Recognition of a tetratricopeptide repeat protein by a nanobody

An arginine on a helix marked this site, offering both a positive charge and a long stalk for other side chains to lean on. It belonged to the target, a tetratricopeptide repeat protein from an Acidobacteriota bacterium. All structures and binding outcomes here were computed, and none was measured.

Target sequence: MSSRIETLRSFLEASPDDCFVRYGLAQEHVKAGADEAAIEEFQRILAIDPTYQAAYYHAGRAHQRLGQNSAAGDVFERGIEMSVTNGDPHARSELEAALAELPSSN

Starting nanobody, numbered sequentially along the chain: QVQLVESGGGLVQAGGSLRLSCAASRSVPPLLSMGWYRQAPGKQRELVADILFLGLTDYADSVKGRFTIARDNAKNTAYLQMNSLKPEDTAVYYCNAEDYRRGGRDLWGQGTQVTVSS

A model of the two together, with the target as the first chain:
Amino acid sequence: MSSRIETLRSFLEASPDDCFVRYGLAQEHVKAGADEAAIEEFQRILAIDPTYQAAYYHAGRAHQRLGQNSAAGDVFERGIEMSVTNGDPHARSELEAALAELPSSN
Amino acid sequence: QVQLVESGGGLVQAGGSLRLSCAASRSVPPLLSMGWYRQAPGKQRELVADILFLGLTDYADSVKGRFTIARDNAKNTAYLQMNSLKPEDTAVYYCNAEDYRRGGRDLWGQGTQVTVSS
């Protein structure tokens, strides 16, 4: 697990804007339970490419696991807006369901 | 709609071999990861092996040295070679893949039975 993380980081040193590889790194952090590190990578993805649809859902779920329900809701809502722009009804449906699962307050 | 189609399971004697395969039902961009989980009756589903699009592998300790995972990115197909099979490997094996285009859901196969007799 950590050797896969190190390999992905090494790739990104040479290609820092590769969102597909960066998404892979973020997901390795999720698998390792490192949700803060995962969120940092998802945020970098969205700074490079705001249309990267999958990053909204997974960033929101990582915020949710950290108990950051307001941040989770914000990123789910941004993802819903982007899903309309991208014409992605499957992503919209999943983000709407995730948003609806959030408590109104922590 | 993409589904994972699994094949290759069955009944085999201890010490034998099986090869599982798992393919996406439609042509799609390369999946981020593909792999197998297994579940024996009354047990939790556990990771067996997975492989990322760059060819980086991970194995459960119980199968290291006996199982080998590989993938063909052009076909979105993964293969699990299972050698030196033991009765403890008896389980339903589920193919799993992560589709980075989907917002929140892994893809899962229907499962294939592997039974290893002593």
């Amino acid at each position: 697990m950590s050797s896969r993380i190190e390999t992905l980081r090494s790739f990104l040193e040479a290609s820092p804007d590769d969102c597909f590889v960066r998404y892979g790194l973020a997901q390795e952090h999720v698998k390792a339970g490192a949700d803060e590190a995962a969120i940092e990578e998802f945020q970098r993805i969205l700074a490079i490419d705001p249309t990267y649809q999958a990053a909204y859902y997974h960033a929101g779920r990582a915020h949710q696991r950290l108990g950051q329900n307001s941040a989770a809701g914000d990123v789910f809502e941004r993802g819903i807006e982007m899903s309309v722009t991208n014409g992605d009804p499957h992503a919209r449906s999943e983000l709407e369901a995730a948003l609806a699962e959030l408590p109104s307050s922590n | 709609q993409v589904q994972l189609v699994e094949s290759g399971g069955g009944l085999v004697q201890a010490g034998g071999s099986l090869r599982l395969s798992c393919a996406a039902s439609r042509s799609v961009p390369p999946l981020l990861s593909m792999g197998w989980y297994r579940q024996a009756p009354g047990k939790q589903r556990e990771l067996v092996a997975d492989i990322l699009f760059l060819g980086l592998t991970d194995y459960a300790d119980s199968v290291k040295g006996r199982f080998t995972i590989a993938r063909d990115n052009a076909k979105n197909t993964a293969y699990l070679q299972m050698n030196s099979l033991k009765p403890e490997d008896t389980a339903v094996y589920y193919c799993n893949a992560e589709d980075y285009r989907r917002g929140g859901r892994d893809l899962w196969g229907q499962g294939t039975q592997v039974t290893v007799s002593s």

That arginine, target R4, lay against the binder's CDR2 loop, while nearby target F20 met side chains from all three CDR loops. Each step mutated the parent, meaning the best design so far. Mutated positions always belong to the binder, and the residues they contacted belong to the target.

1. The first step changed L to I at position 32, L to S at 54, Y to F at 100 and R to Y at 101. Binder L32 had rested on target F20, Y23 and G24, and Y100 on F20, while L54 grazed L8 and R101 grazed D88. This sequence was predicted to bind far more loosely. It could not be placed reliably on the target, leaving the cause unclear.

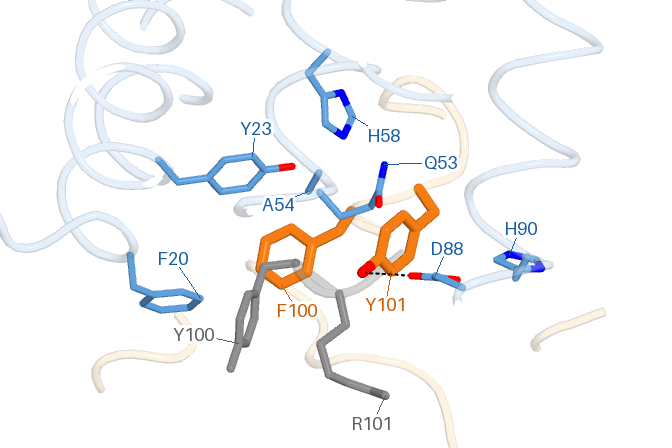
Y to F at 100 and R to Y at 101 near target F20, Y23 and D88, with old side chains gray, new ones orange and target residues blue. Each close-up shows one of several predicted models, with close polar atoms joined by dashes; the discussion ignores those that don't recur across predictions.

2. Next came P to L at position 30, L to F at 52 and F to V at 53. P30 had brushed target F20, L52 had leaned on R4, and F53 had covered F20 and V21. In predicted binding, this was a setback from the parent. No dependable pose emerged, although valine may have been too small for that hydrophobic patch.

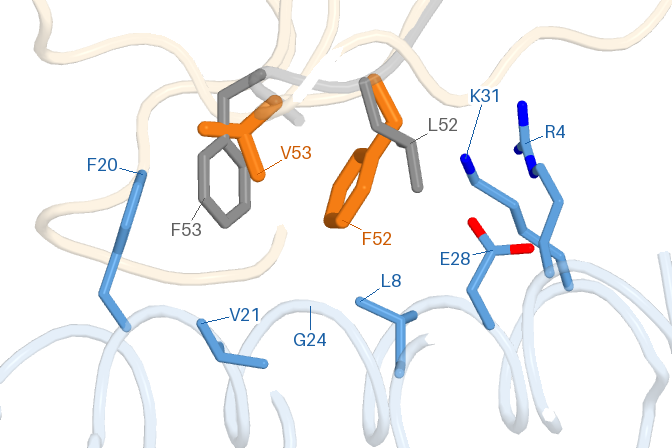
L to F at 52 and F to V at 53, laid onto the parent's pose near target R4, F20 and V21.

3. The mutations were L to F at position 54, D to E at 58 and Y to F at 100. The old residues had grazed target L8, lain against R4 and rested on F20, respectively. Relative to the parent, the modelled association weakened. The pose was too uncertain to explain why.

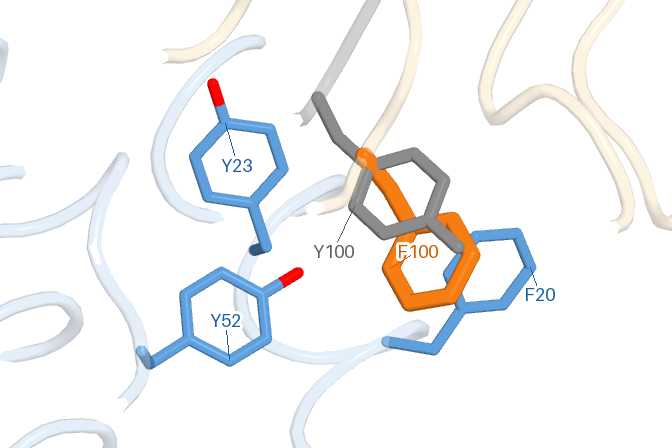
Y to F at 100, with target F20, Y23 and Y52.

4. This step paired L to Y at position 56 with R to H at 105. L56 had nestled among target R4, T7 and L8, with a backbone hydrogen bond to R4, while R105 scarcely reached E94. Per the model, recognition was probably severely impaired. No reliable pose remained; tyrosine may have fitted the leucine's niche poorly.

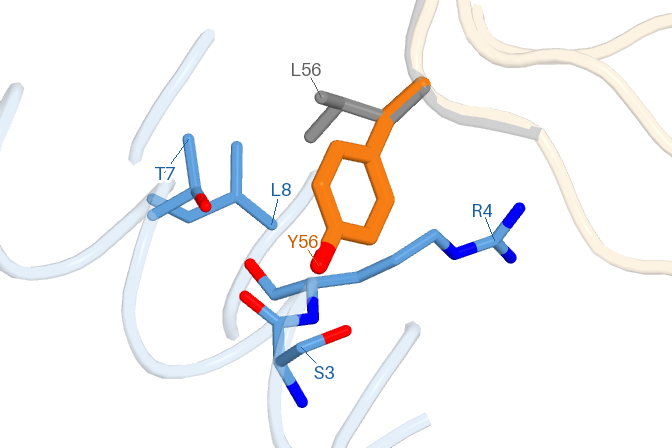
L to Y at 56, laid onto the parent's pose near target R4, T7 and L8.

5. The changes were D to S at position 50, F to L at 53, L to E at 54 and Y to L at 100. D50 had formed salt bridges with target R4 and K31, both aromatic rings had met F20, and L54 had skimmed L8. Much looser binding was predicted, with no credible placement. Losing the charge pairing plausibly contributed.

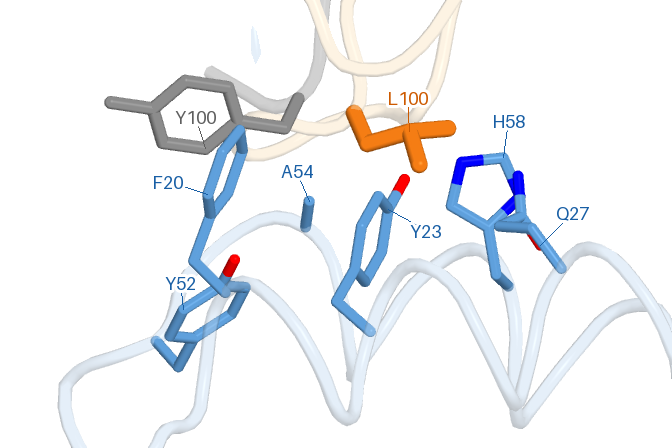
Y to L at 100, laid onto the parent's pose near target F20, Y23 and Y52.

6. L to Q at position 56 and R to K at 105 replaced the leucine against target R4, T7 and L8 and the arginine near E94. In computed binding, the pair fell far behind the parent. The pose was unresolved, but polar glutamine was presumably a poor substitute on a largely nonpolar surface.

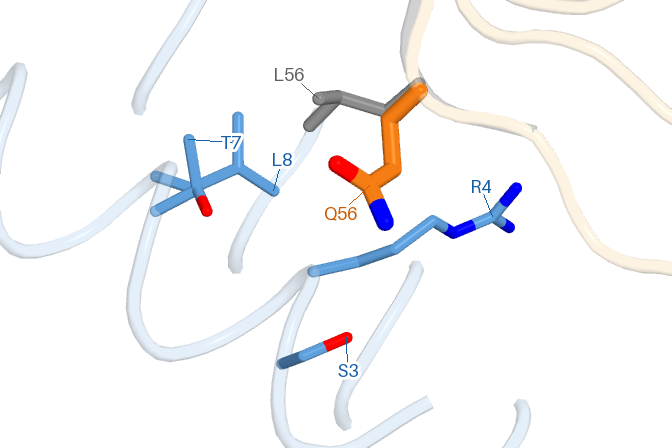
L to Q at 56, laid onto the parent's pose near target R4, T7 and L8.

7. In CDR3, E to R at position 98 accompanied R to Y at 102. E98 had hydrogen-bonded to target Y23 and Q27, and R102 had lain against H90. The predicted association hardly changed, and the parent was kept. R98 still bonded to Q27, while Y102 only brushed D88. Binder L54 reached target F11, D58 paired with K31, and Y100 gained a backbone hydrogen bond to Y52, perhaps offsetting the losses.

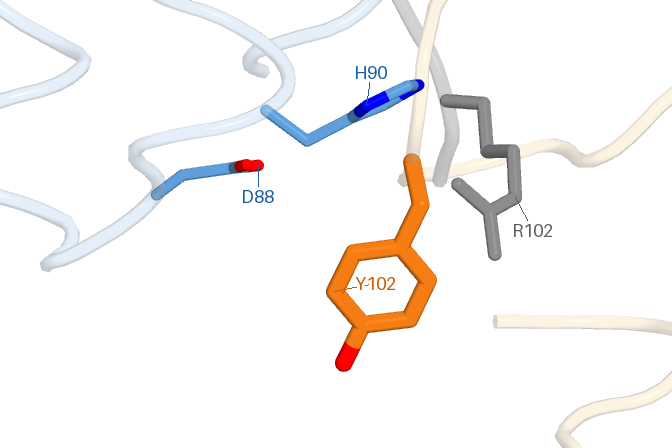
R to Y at 102, with target D88 and H90.

8. This step combined L to Y at position 56, G to P at 103 and G to Y at 104. L56 had occupied its niche by target R4, and both glycines had lightly touched the area around H58 and E94. The model indicated that recognition probably suffered greatly. Without a trustworthy pose, the effects of the two loops could not be separated.

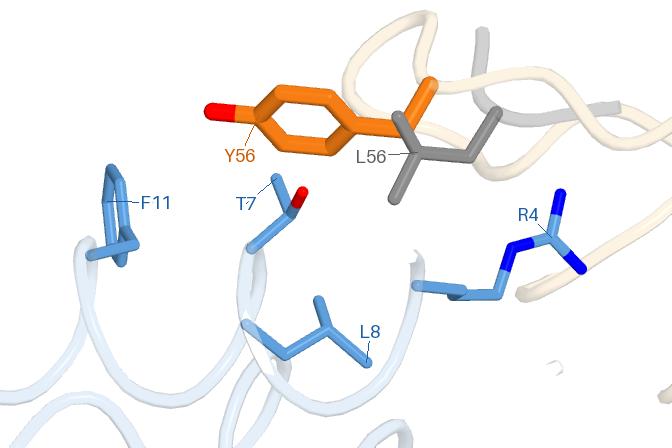
L to Y at 56, with target R4, T7, L8 and F11.

9. The mutations were D to M at position 50, F to H at 53, L to I at 56 and R to K at 102. D50 had paired with target R4 and K31, F53 had covered F20 and V21, L56 had adjoined R4, T7 and L8, and R102 had met H90. The variant was expected to bind far less tightly. Its placement was uncertain, though neutral methionine could not have kept the salt bridges.

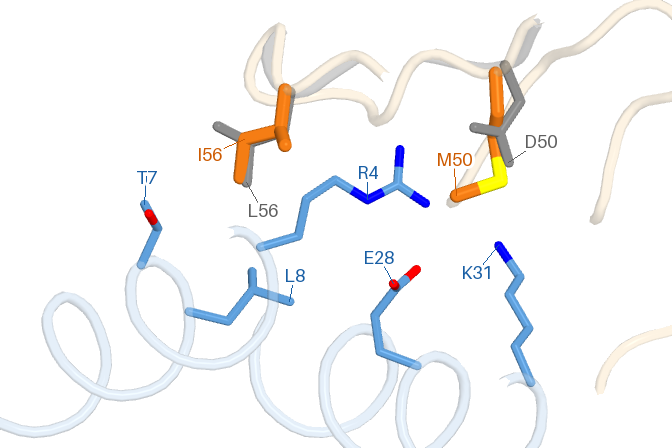
L to I at 56 and D to M at 50, laid onto the parent's pose near target R4, L8 and K31.

10. Y to W at position 100 came with R to Q at 102 and G to L at 103. Y100 had rested on target F20 and R102 on H90, while G103 skimmed A54, H58 and E94. In predicted binding this was an improvement, and the variant became the parent. W100 spanned F20, Y23 and Y52, L103 lay against Y57, E94 and L95, and Q102 had no steady partner. Binder E98 exchanged its bond to Y23 for a salt bridge with K31, and L54 reached F11. The larger side chains probably buried more nonpolar surface, although neither was tested alone.

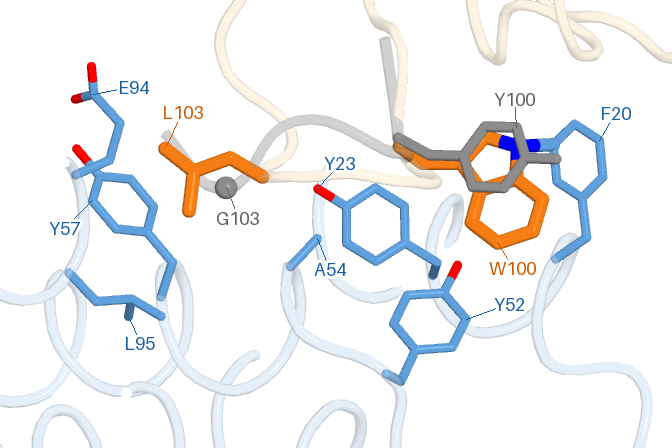
G to L at 103 and Y to W at 100, with target F20, Y23, Y52, Y57 and L95.

11. D to E at position 50 and F to V at 53 altered the acid bridging target R4 and K31 and the ring over F20 and V21. Relative to the parent, the computed association weakened sharply, and no clear pose emerged. Keeping the charge was apparently insufficient; the acid's length, the ring or both may have mattered.

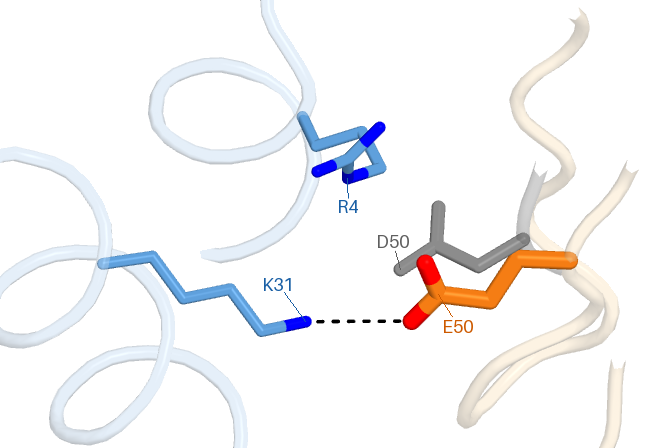
D to E at 50, with target R4 and K31.

12. This step made P to I at position 30 and D to T at 99. P30 had brushed target F20, and D99 had lacked a steady contact. Per the model, recognition probably improved, and both mutations were carried forward. I30 and T99 only grazed F20 and Y23, respectively. Binder W100 and Q102 gained backbone hydrogen bonds to target Y52 and H58, while L32 left F20. The benefit may have come indirectly, through loop shape.

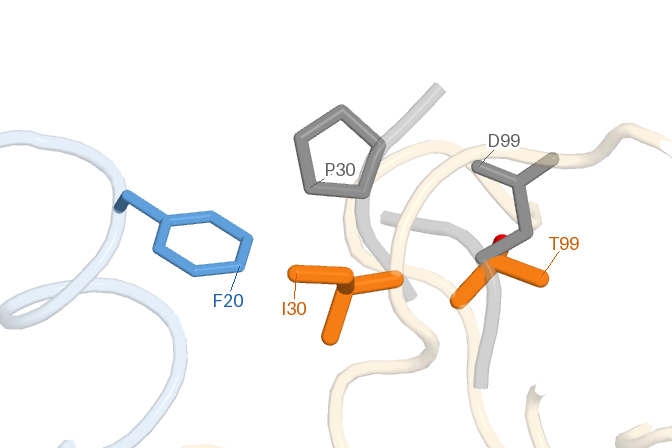
P to I at 30 and D to T at 99, with target F20.

13. The changes were E to D at position 98, W to Y at 100, Q to R at 102 and L to G at 103. E98 had paired with target K31, W100 had covered F20, Y23 and Y52, Q102 had bonded to H58, and L103 had met A54, Y57, A91, E94 and L95. This sequence was predicted to bind much more loosely. D98 bonded to Y23 and Q27 instead, Y100 lost Y52, R102 met D88, and G103 made only glancing contacts. Lost hydrophobic packing was a likely cause.

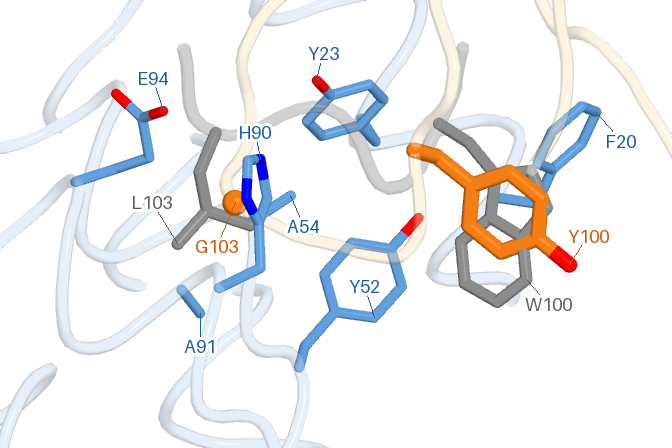
L to G at 103 and W to Y at 100, with target F20, Y52, A91 and E94.

14. T to P at position 57, which had grazed target R4, joined E to D at 98, W to Y at 100 and Q to R at 102, the partners of K31, the aromatic patch and H58. In modelled binding, this was a loss against the parent. D98 again gave up K31, Y100 kept F20 and Y52, and R102 lost the H58 bond, although binder R101 gained links to target D49 and T51. The milder decline than in step 13 suggested that L103 helped in this setting, but P57 also differed.

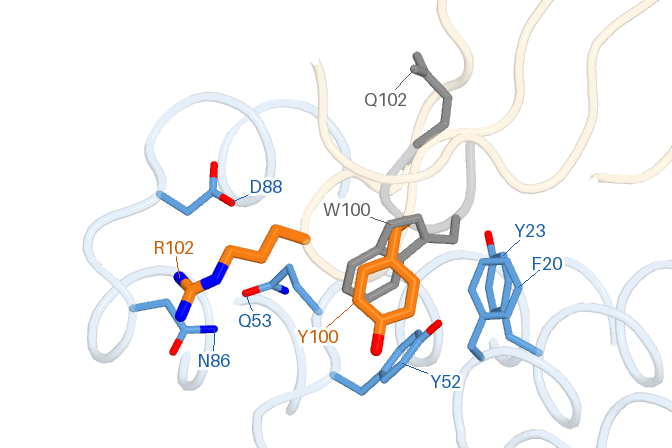
W to Y at 100 and Q to R at 102, with target F20, Y52, Q53 and D88.

15. The mutations were L to F at position 31, T to P at 57, E to G at 98 and W to Y at 100. L31 had lacked a steady partner, T57 had grazed target R4, E98 had paired with K31, and W100 had covered the aromatic patch. The predicted association strengthened greatly, making this the parent. G98 had no steady contact, and the other new residues touched only lightly. Binder I30 and L32 settled onto target F20, with L32 also reaching Q27. In this design binder R101 engaged the target loop around D49, and G104 and R105 bonded to E94. Flexible glycine and the smaller ring at 100 may have let the loops reseat, but no mutation could be credited alone.

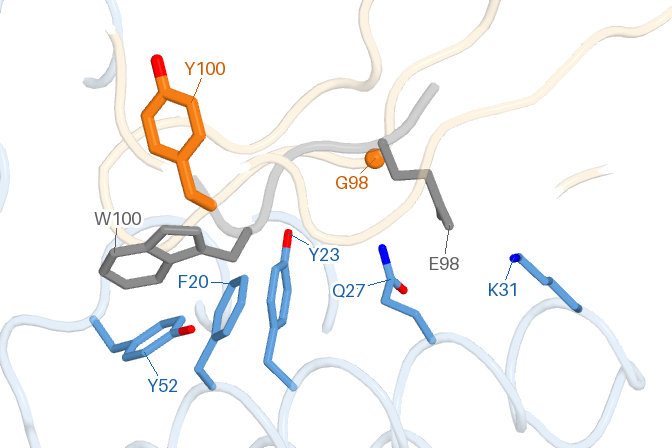
W to Y at 100 and E to G at 98, with target F20, Y23, Q27, K31 and Y52.

16. Next came L to F at position 32, F to I at 53 and T to I at 99. L32 had lain across target F20, Y23, G24 and Q27, F53 had covered F20 and V21, and T99 had brushed F20 and Y23. By the model's estimate, recognition was probably impaired. F32 lost Q27, I53 lost V21, and binder R101 lost its links to D49 and T51. Hydrophobic character alone apparently could not replace a matching shape.

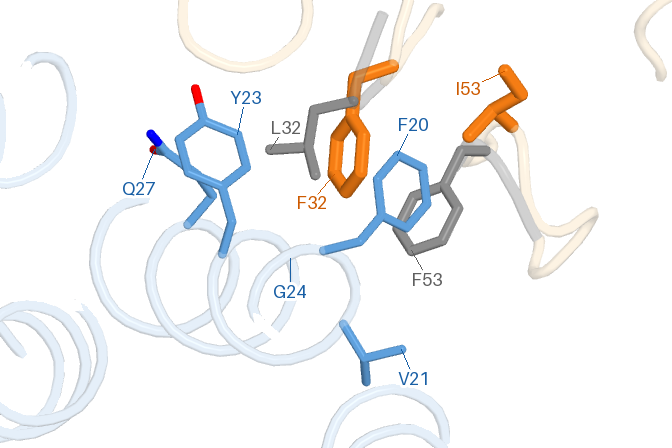
L to F at 32 and F to I at 53, with target F20, V21, Y23 and Q27.

17. This step changed S to A at position 33, R to S at 101, Q to N at 102 and R to K at 105. R101 had held target D49, T51 and Y52 through A54, and R105 had met Y57 and E94, while S33 grazed K31 and Q102 grazed Q53. Far looser binding was computed. A33 and S101 had no steady partners, although K105 formed a salt bridge with E94. That bridge probably could not repay the loss of R101's network.

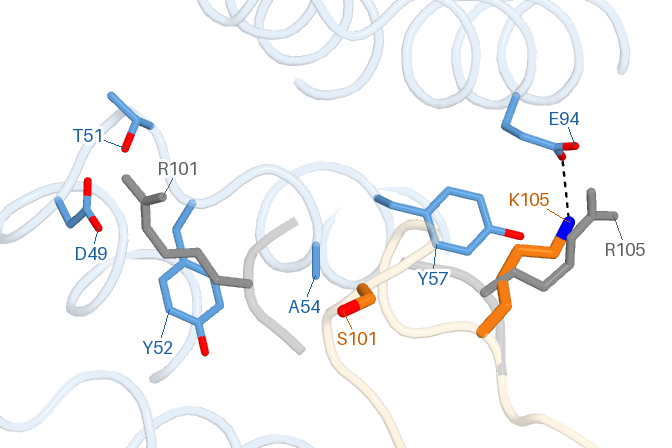
R to K at 105 and R to S at 101, with target D49, T51, Y57 and E94.

18. I to L at position 30 accompanied T to I at 99. I30 had rested on target F20, and T99 had skimmed F20 and Y23. In predicted binding, this was a large setback. L30 still met F20 and I99 had no steady contact, while binder R101 lost its hydrogen bonds to T51, Q53 and A54. Both variants carrying I99 disturbed R101, hinting that threonine supported the shape of CDR3.

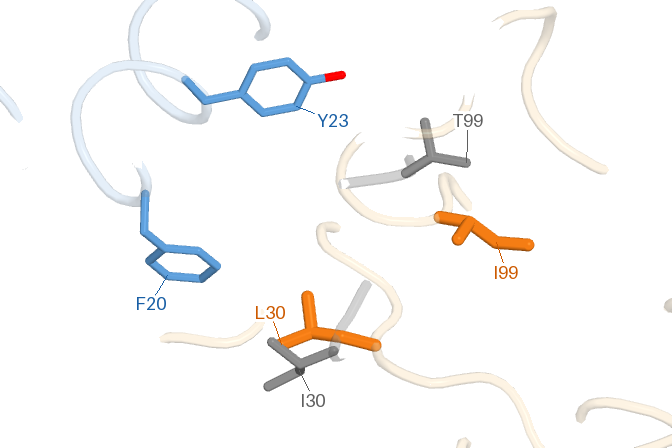
I to L at 30 and T to I at 99, with target F20 and Y23.

19. The mutations were F to E at position 53, Y to M at 100, R to S at 101 and R to N at 105. F53 had covered target F20 and V21, Y100 had brushed F20, Y23 and A54, R101 had held the D49 loop, and R105 had met Y57 and E94. Relative to the parent, the modelled association weakened greatly. E53 lost V21, and S101 and N105 made no steady contact. New packing by M100 and binder L103 apparently could not compensate.

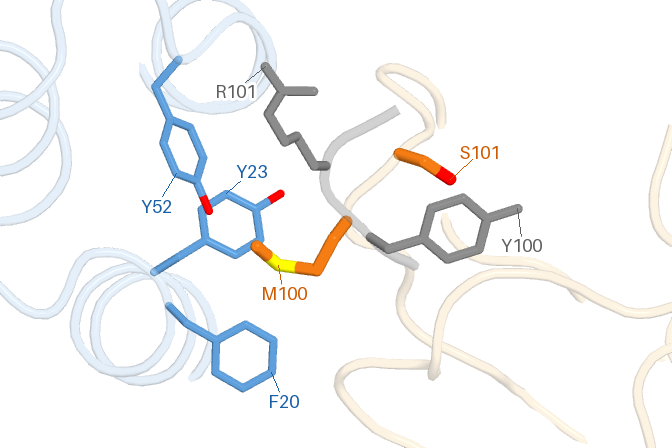
R to S at 101 and Y to M at 100 near target F20, Y23 and Y52, with the parent laid onto the new pose.

The best design came from step 15 and was predicted to bind far better than the start. It carried I30, F31, P57, G98, T99, Q102 and L103, with position 100 restored to tyrosine.

Final sequence: QVQLVESGGGLVQAGGSLRLSCAASRSVPIFLSMGWYRQAPGKQRELVADILFLGLPDYADSVKGRFTIARDNAKNTAYLQMNSLKPEDTAVYYCNAGTYRQLGRDLWGQGTQVTVSS

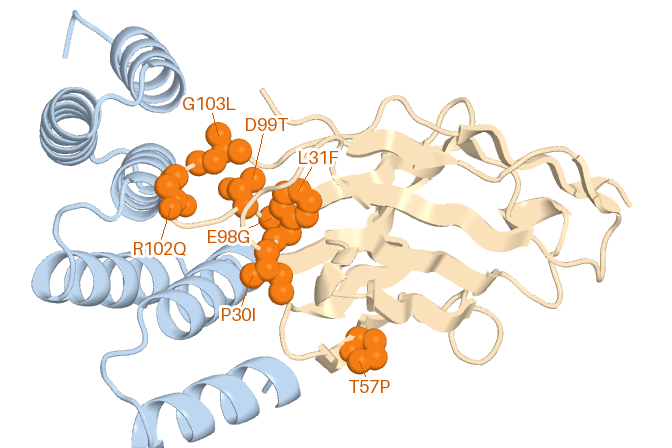
The whole final complex, with the target pale blue, the binder pale orange and side chains that differ from the start as orange spheres.

The predictions favored a binder that held three areas of the target. Around target R4, they favored aspartate at binder position 50, which also paired with K31, and packing from L52, L56 and D58. Around target F20, they favored aliphatic I30 and L32 and the aromatic ring of F53. In the third area, binder R101 formed a salt bridge with target D49 and hydrogen bonds along the adjoining chain, G104 made backbone hydrogen bonds with H58 and E94, and R105 lay against Y57. Small G98 and polar T99 may have helped position that loop.

Every variant that replaced binder D50, F53, L56, R101 or R105 fared worse in the predictions, as did those with isoleucine at 99. Because mutations always came in groups, these were changes to avoid on the weight of the evidence, with none shown to be harmful alone.